# Reshaping a minibinder for a Streptomyces lipoprotein

A tyrosine, offering both an aromatic ring and a hydrogen-bonding hydroxyl, sits beside a glycine-rich loop on our target, a predicted Streptomyces lipoprotein with a conserved Yx(FWY)xxD motif.

Target sequence: MNNNKLRAFAVAAAGAAVLFTTTACEDTGTDLGGGGADSGAEEDGGAAEYTGGVAVHEHPEYGQILVDGEGRTLYRFTDDSDSPVTSACTEDCLDLWPAAEAADPAKVTGVDTGLLDAYQRPDTGTYQLVIDNWPLYTYQGDTSPGDAVGQGVGDKWYVVAPDGSLIRG

Starting binder, 66 residues: NNEEEREEIREILLEMRDQAAYMLPLVLLGQKRPEFFSEEEQEILKRQAEILKEEIKIIKKMLRQV

The predicted pose of the binder on its target:
């Protein structure tokens, strides 16, 4: 997203968000204008370097859920496929729901590492974390470790139990 | 029809939840670039993020009751 788009967008979002709690309409699109910001995440990244982590967090509402190495809640997207492993979240979707990094086995706690794998994204070339053949994501609206604000969004985004199953509650 | 009314309320709440969930990351993205905003605008972004998080929480609570 370039500077002018970022500033114009954030000012509009801030104003719309206030008024939206009353009536504001949105559908400004999912376009965050992020083309320029992604210049460094290229091709040569240590694709063989699995640096992410996975752990289990006890959530007061959802019970045991998966979090990444920084404590960020992990989500499944119901439009994805496990056979073959395929992510349906691309482009602007990834701006809201970044692909979780494939995990270093040494940074995994509380999850059967036999369920974990990596999916090389055809759109970015990077390696996304997978559990039981389901791609995993974080949510940019989660601000503190263990936040699960993304739960149930679109009726397609759900937090994940340690066995890889969706928690729909 | 009560069942039809509950379903209409549910659809409205789902739409409001999803719209707030779309907006919240955008407000937070703006917070990560404070160099583009005045001090007043930065404070507005902070308040908006708090409001959006609370709105989503309240809507989820209401959805459990509908």
């Amino acid at each position: 997203m370039n500077n002018n788009k970022l500033r114009a967008f954030a000012v509009a979002a801030a104003g719309a968000a206030v008024l939206f709690t009353t009536t504001a309409c949105e559908d400004t699109g999912t376009d965050l204008g992020g083309g320029g910001a992604d210049s460094g995440a290229e091709e040569d990244g240590g694709a063989a370097e699995y640096t992410g982590g996975v752990a289990v967090h006890e959530h007061p509402e959802y019970g045991q859920i998966l979090v990444d190495g920084e404590g960020r809640t992990l989500y499944r997207f119901t439009d994805d496929s496990d056979s073959p492993v395929t992510s349906a979240c691309t482009e602007d979707c990834l701006d809201l729901w970044p692909a979780a990094e494939a995990a270093d086995p040494a940074k995994v706690t509380g999850v059967d590492t036999g369920l974990l794998d990596a999916y090389q994204r055809p759109d970015t070339g990077t390696y996304q974390l997978v559990i039981d053949n389901w791609p995993l994501y974080t949510y940019q609206g989660d601000t503190s470790p263990g936040d699960a604000v993304g739960q149930g969004v679109g009726d397609k985004w759900y937090v994940v139990a340690p066995d890889g199953s969706l928690i729909r509650g | 029809n009560n069942e039809e009314e509950r379903e209409e309320i549910r659809e409205i709440l789902l739409e409001m939840r999803d719209q707030a969930a779309y907006m919240l990351p955008l407000v937070l993205l703006g917070q990560k670039r404070p160099e583009f905003f005045s001090e007043e605008e930065q404070e507005i972004l902070k308040r908006q993020a708090e409001i959006l998080k609370e709105e989503i929480k309240i809507i989820k609570k209401m959805l459990r009751q509908v």

Every structure here is modelled, and every verdict on binding is predicted from those models rather than measured.

The binder has two helices. At the start, helix 1 lies against target L96, Y139 and G152 to D155, while helix 2 reaches target T143, D147, V149 and E61. Each round applies its swaps, numbered by binder position, to the best design so far.

## L to F at position 29, Q to F at 48, K to W at 60

Do these swaps reduce the binder's predicted affinity? Yes, sharply.

Binder K60 hydrogen-bonds to the target backbone at V149 and Q151, whereas L29 and Q48 only graze the target. The variant cannot be placed reliably. Trading a flexible amine for a bulky ring may break those bonds, though any of the three aromatics could contribute.

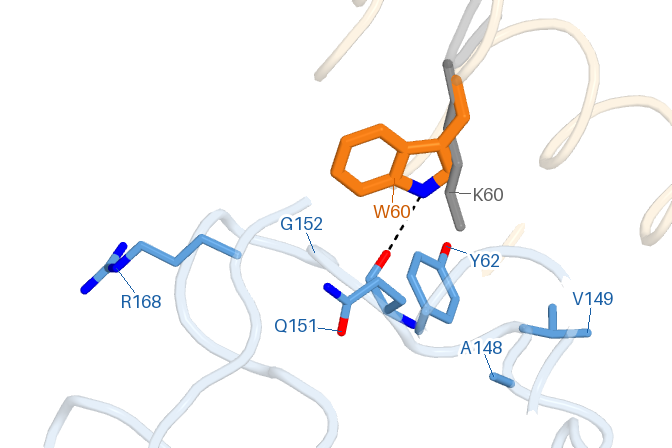
K to W at position 60 near target V149 and Q151, with the old side chain gray, the new one orange and target residues blue. In every panel, a dashed line is a polar contact in that particular model; the text counts only contacts that most of the models share.

## R to L at position 17, A to L at 21, L to F at 52

Would this trio be a step backward? Yes, predicted binding worsens greatly.

Binder R17 forms a salt bridge with target D155 and a hydrogen bond to the G152 backbone, and leucine's side chain can make neither. Binder A21 fits against target V153, where extra bulk may crowd the loop. Both explanations are inferences, since no dependable pose emerges.

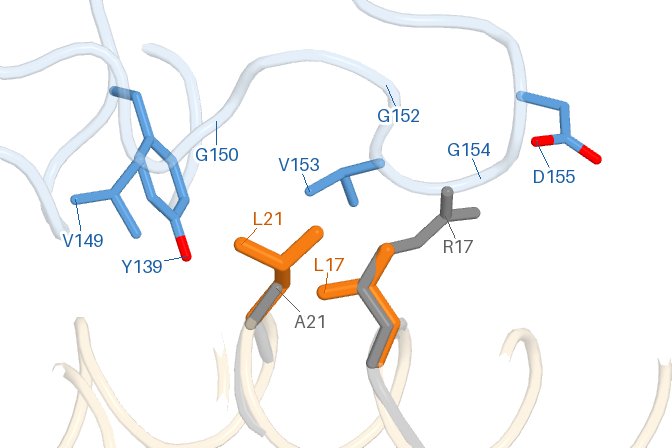
R to L at position 17 and A to L at 21, laid onto the earlier pose near target G152, V153 and D155.

## P to N at position 25, A to H at 49

Does this pair improve binding, or is it a liability? It is a predicted liability.

Binder P25 nestles among target L96, Y139, Q140 and G141, while binder A49 has no lasting contact. The variant's placement is uncertain, so contacts cannot explain the decline, and the starting design stays.

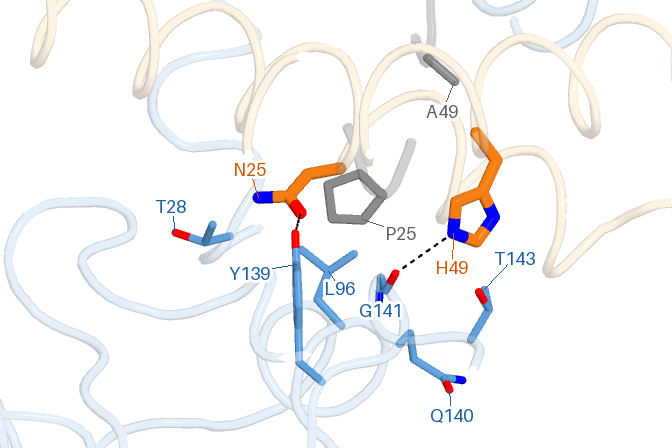
P to N at position 25 and A to H at 49, with target L96, Y139 and T143.

## L to K at position 14, L to V at 28, A to H at 49

Would this variant bind better or worse than the best design so far? Far better, the prediction says.

Binder L14 merely brushes target D155, but K14 packs against it and forms a salt bridge. Binder V28 keeps target T143 while leaving G141, and the new H49 also rests on T143. As the pose shifts, binder K53 trades its hydrogen bond to target T143 for packing on V149. The added charge pair is a plausible source of the gain, although it is not tested alone. All three swaps carry forward.

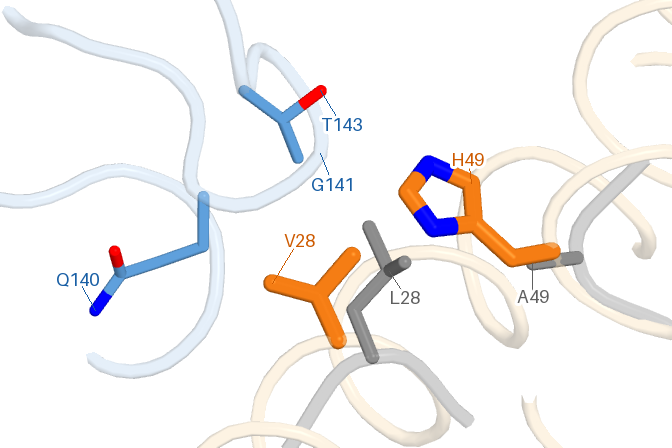
L to V at position 28 and A to H at 49, beside target Q140, G141 and T143.

## D to R at position 18, P to E at 25, H to A at 49

Do these changes lower the expected affinity? Yes, by a wide margin.

They replace three contacting residues: D18 bonds to the target's G154 backbone, P25 packs around target Y139, and H49 touches target T143. No convincing pose results. Reversing one charge and adding another at a packed site may both be costly.

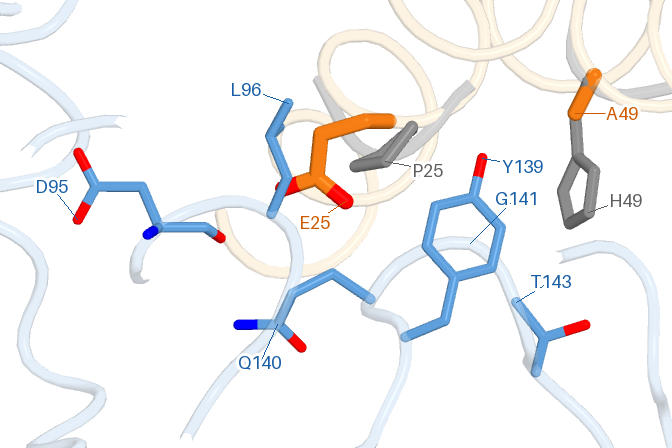
P to E at position 25 and H to A at 49, laid onto the earlier pose near target L96, Y139 and T143.

## P to N at position 25, K to N at 60

Would two asparagines set the binder back? No, they are a predicted step forward.

Binder N25 keeps proline's contact with target L96 and hydrogen-bonds to Y139, suggesting that a small polar group suits this spot. Binder N60 retains the bond to the target's Q151 backbone but drops the one to V149. In the shifted pose, binder V28 meets target Q140 and binder L29 meets target L96, while binder A21 loses its backbone bond to target Y139. N25 was part of a losing pair earlier, so context seems to matter. Both swaps are kept.

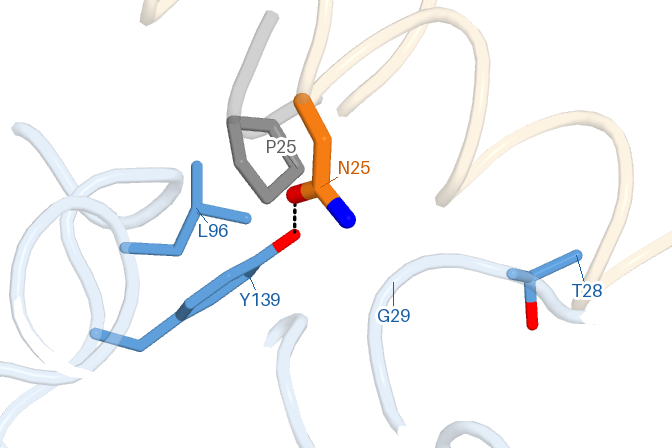
P to N at position 25 near target L96 and Y139, with the old binder laid onto the new pose.

## L to D at position 29, E to Y at 55

Do these swaps help binding or hinder it? In the model, they hinder it.

Binder L29 packs against target L96, whereas D29 lies against target L32 in an altered pose. Position 55 goes from no stable contact to skimming target L19. Losing a hydrophobic pairing may outweigh the contacts gained elsewhere.

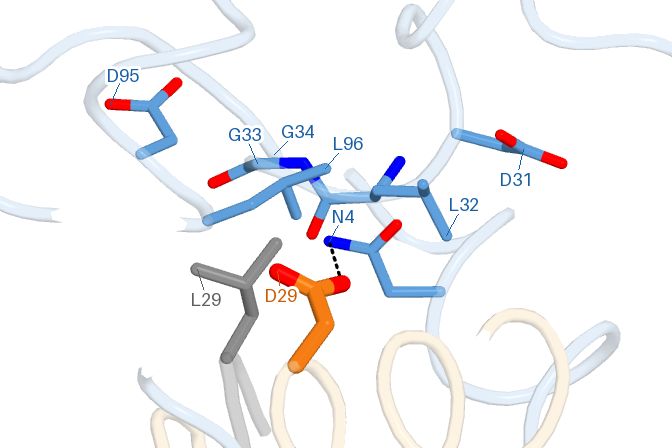
L to D at position 29, with target L32, D95 and L96.

## E to T at position 8, L to F at 13

Would this version bind better or worse? Neither; it is predicted to bind about the same.

The pose moves, but neither position holds the target before or after, which probably explains the tolerance. The swaps are not kept.

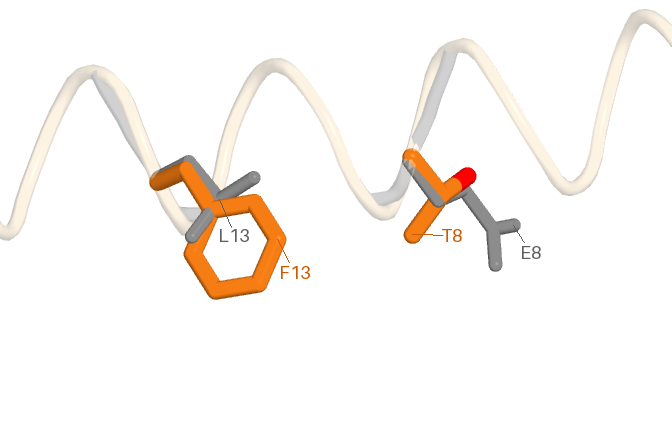
E to T at position 8 and L to F at 13, with the old binder laid onto the new pose and no target residue close enough to draw.

## Y to A at position 22, N to D at 25, H to Y at 49

Does this set reduce the computed affinity? No, it leaves it about as is.

Binder D25 hydrogen-bonds to target Q140 as well as Y139, and binder Y49 adds bonds to target T143 and D147. Position 22 gives up only a glancing touch. However, binder L29 leaves target L96 and binder K53 loses its bond to target T143, present again in the best design so far. Gains and losses may cancel, and nothing carries forward.

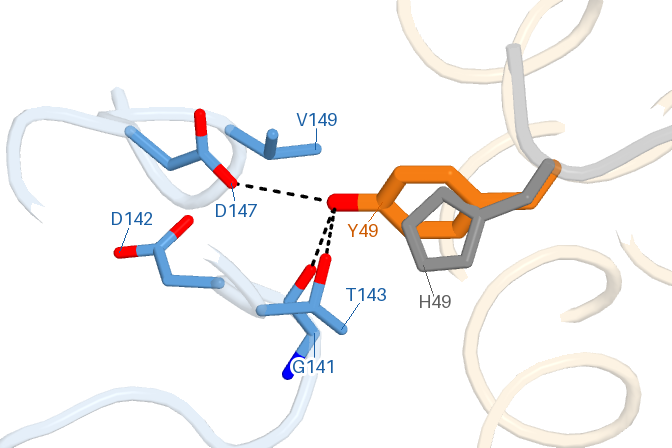
H to Y at position 49 near target G141, T143 and D147, with the old binder laid onto the new pose.

## I to V at position 12, N to R at 60

Would this pair be a step backward? Yes, modelled binding worsens.

Position 12 stays off the interface. Binder R60 exchanges asparagine's bond to target Q151 for bonds to Y62 and the A148 and V149 backbone. Meanwhile, binder R64 loses target Y62 and G169, so the longer side chain may displace a useful neighbour.

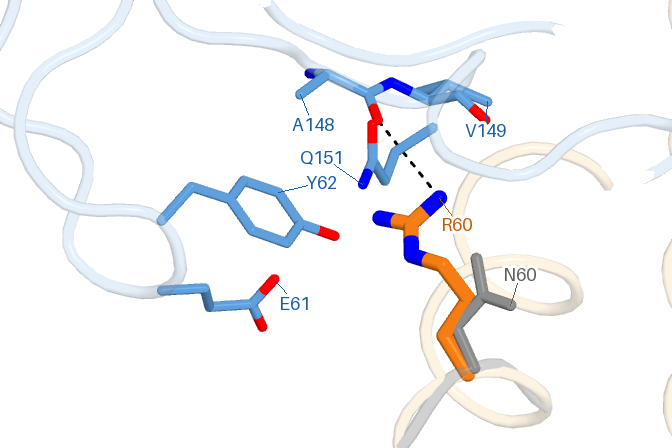
N to R at position 60 near target Y62, A148, V149 and Q151, with the old binder laid onto the new pose.

## E to N at position 55, I to K at 56

Are these swaps an improvement or a liability? A serious liability, by prediction.

Position 55 has no persistent partner either way. Binder K56 still packs against target V149, as I56 does, and even bonds to its backbone, but binder R64 loses its bond to target Y62. Burying a charge beside valine may cost more than a hydrogen bond repays.

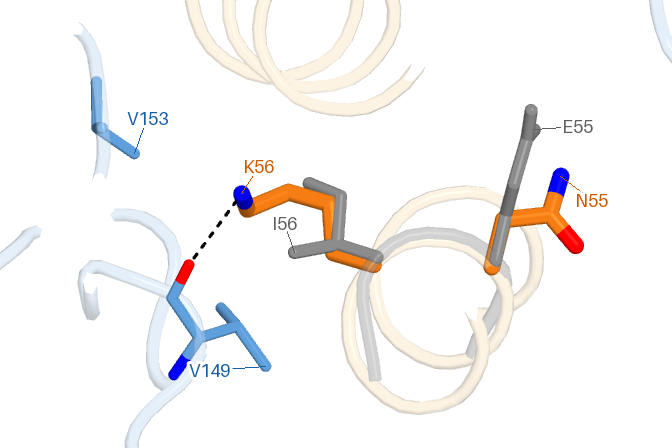
E to N at position 55 and I to K at 56 near target V149 and V153, with the old binder laid onto the new pose.

## Q to M at position 19, M to V at 23, E to D at 50

Would this variant hold the target more or less tightly? About equally, in the model.

Positions 19 and 23 lose or gain only faint contacts. Shortening binder E50 removes a hydrogen bond to target T143, perhaps offset by a new salt bridge from binder K57 to target D147. The best design so far stands.

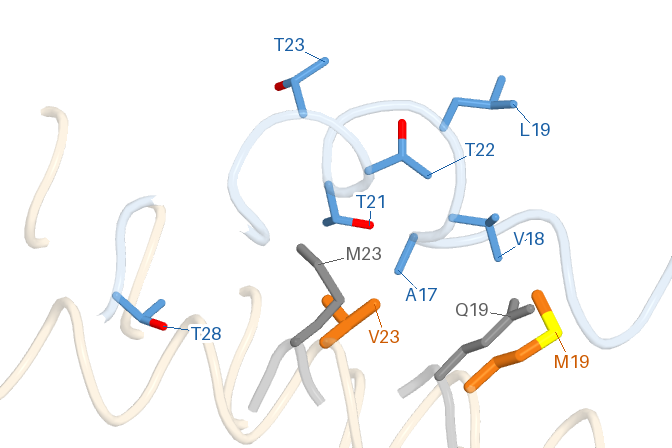
Q to M at position 19 and M to V at 23, near target A17, T21 and T22.

## V to H at position 28, E to Q at 55

Do these swaps weaken predicted affinity? Yes, severely.

Binder V28 touches both target L96 and Q140, but H28 keeps only Q140. Position 55 remains without a partner. A larger, polar ring probably fits here less well than compact valine, and a new bridge from binder K57 to target D147 does not rescue it.

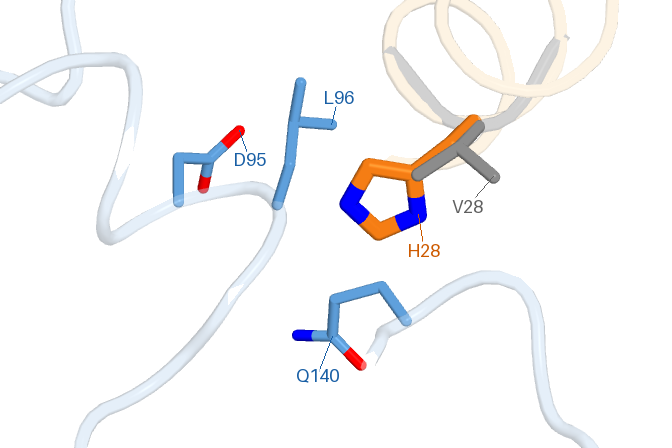
V to H at position 28 near target L96 and Q140, with the old binder laid onto the new pose.

## R to V at position 17, K to T at 53

Would these changes be a setback? Yes, a large one for expected binding.

Binder V17 loses arginine's hold on target G152 and D155. Binder T53 keeps target V149 and bonds to the G141 backbone, but gives up T143 and the D147 salt bridge. Binder D18 and N60 also lose their bonds to the target backbone. The two positive charges appear to anchor this acidic loop, though their shares cannot be separated.

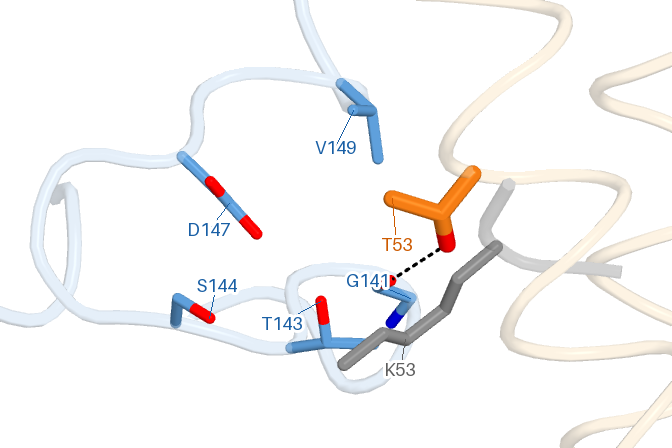
K to T at position 53, with target G141, T143, D147 and V149.

## D to R at position 18, N to I at 25, L to F at 29

Does this trio aid binding or harm it? It is predicted to do great harm.

The variant has no trustworthy pose. Isoleucine cannot reproduce the side-chain bond from binder N25 to target Y139, arginine may disrupt the bond from binder D18 to target G154, and phenylalanine may crowd target L96. R18 and F29 each appear in an earlier losing variant, but never alone.

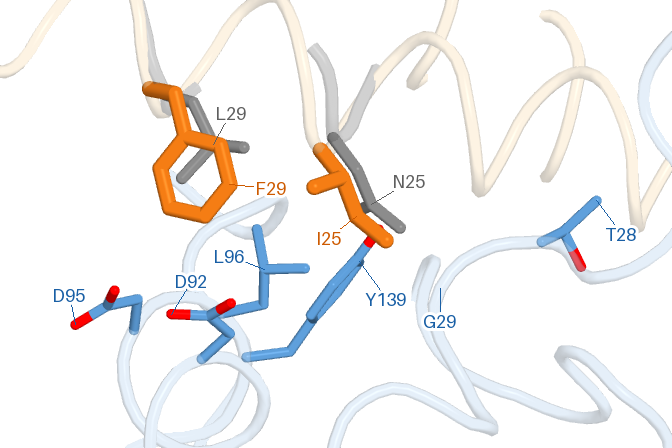
N to I at position 25 and L to F at 29, laid onto the earlier pose near target L96 and Y139.

## L to F at position 24, L to I at 29

Would this design bind better or worse? Far worse, as computed.

Binder F24 extends leucine's contact with target G141 to Y139 and V149, and binder I29 keeps target L96. Yet binder H49 loses target G141 and T143. The ring may wedge the surfaces into a poorer fit, but contacts alone do not settle the cause.

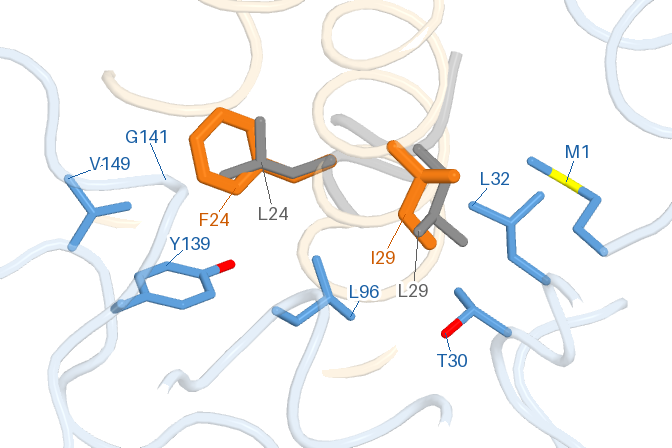
L to F at position 24 and L to I at 29 near target L96, Y139 and V149, with the old binder laid onto the new pose.

## M to R at position 23, H to A at 49, K to R at 61

Do these swaps reduce predicted affinity? No, they raise it.

Binder R61 forms a salt bridge with target E61, where lysine has no regular contact. Position 23 remains unengaged, and A49 surrenders histidine's contacts with target G141 and T143, so these seem dispensable here. As the pose adjusts, binder N25 packs against target Y139 and binder K32 bonds to target Q140, while binder L29 leaves target L96. The new bridge and the resettling may both help. All three swaps are kept.

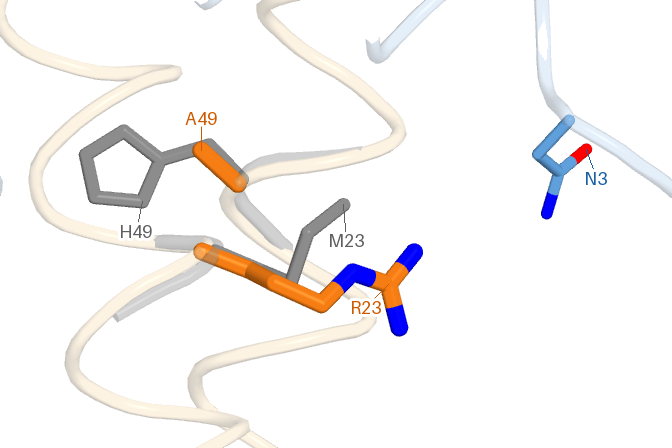
M to R at position 23 and H to A at 49, with target N3 and the old binder laid onto the new pose.

## N to K at position 25, I to V at 56, R to Y at 61

Would this set be a step backward? Yes, predicted binding falls steeply.

No reliable placement emerges. Lysine may be too long for the niche N25 occupies at target L96 and Y139, valine offers target V149 less surface, and tyrosine cannot form the salt bridge to target E61. Any of these could matter, and none is kept.

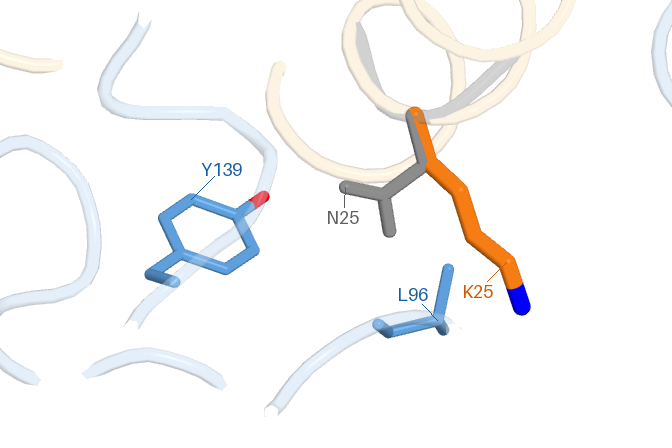
N to K at position 25, laid onto the earlier pose near target L96 and Y139.

## What this target wants from a binder

The best design overall carries K14, R23, N25, V28, N60 and R61, with position 49 back at alanine. Its interface is modelled with confidence, and it is predicted to bind far better than the start.

Final sequence: NNEEEREEIREILKEMRDQAAYRLNLVVLGQKRPEFFSEEEQEILKRQAEILKEEIKIINRMLRQV

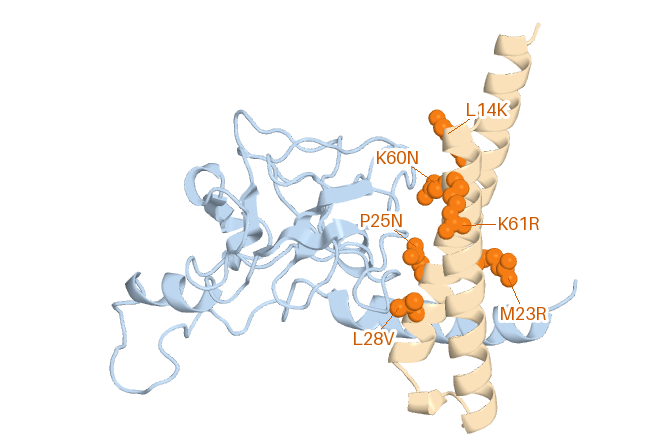
The whole final complex, with the target pale blue, the binder pale orange and side chains that differ from the start as orange spheres.

The predictions favor positive side chains opposite the target's acids: binder K14 and R17 at target D155, binder K53 at target D147, and binder R61 and R64 at target E61. They also favor short polar groups along the loop backbone, with binder D18 at target G154 and binder N60 at target Q151. Facing target Y139, position 25 does well with asparagine, and aspartate appears tolerated.

For packing, the models prefer modest nonpolar residues: binder A21, L24, V28 and I56, against target V153, G141, Q140 and V149 respectively. Every variant replacing binder L29 fares worse, while positions 8, 13, 23 and 49 seem more forgiving.

Because the swaps come in groups, individual warnings remain inferences. Still, the predictions argue against removing the charges at 17 and 53, enlarging 21, 24 or 28, putting a charge at 56, or placing bulky residues at 25 or 60, even when doing so adds contacts.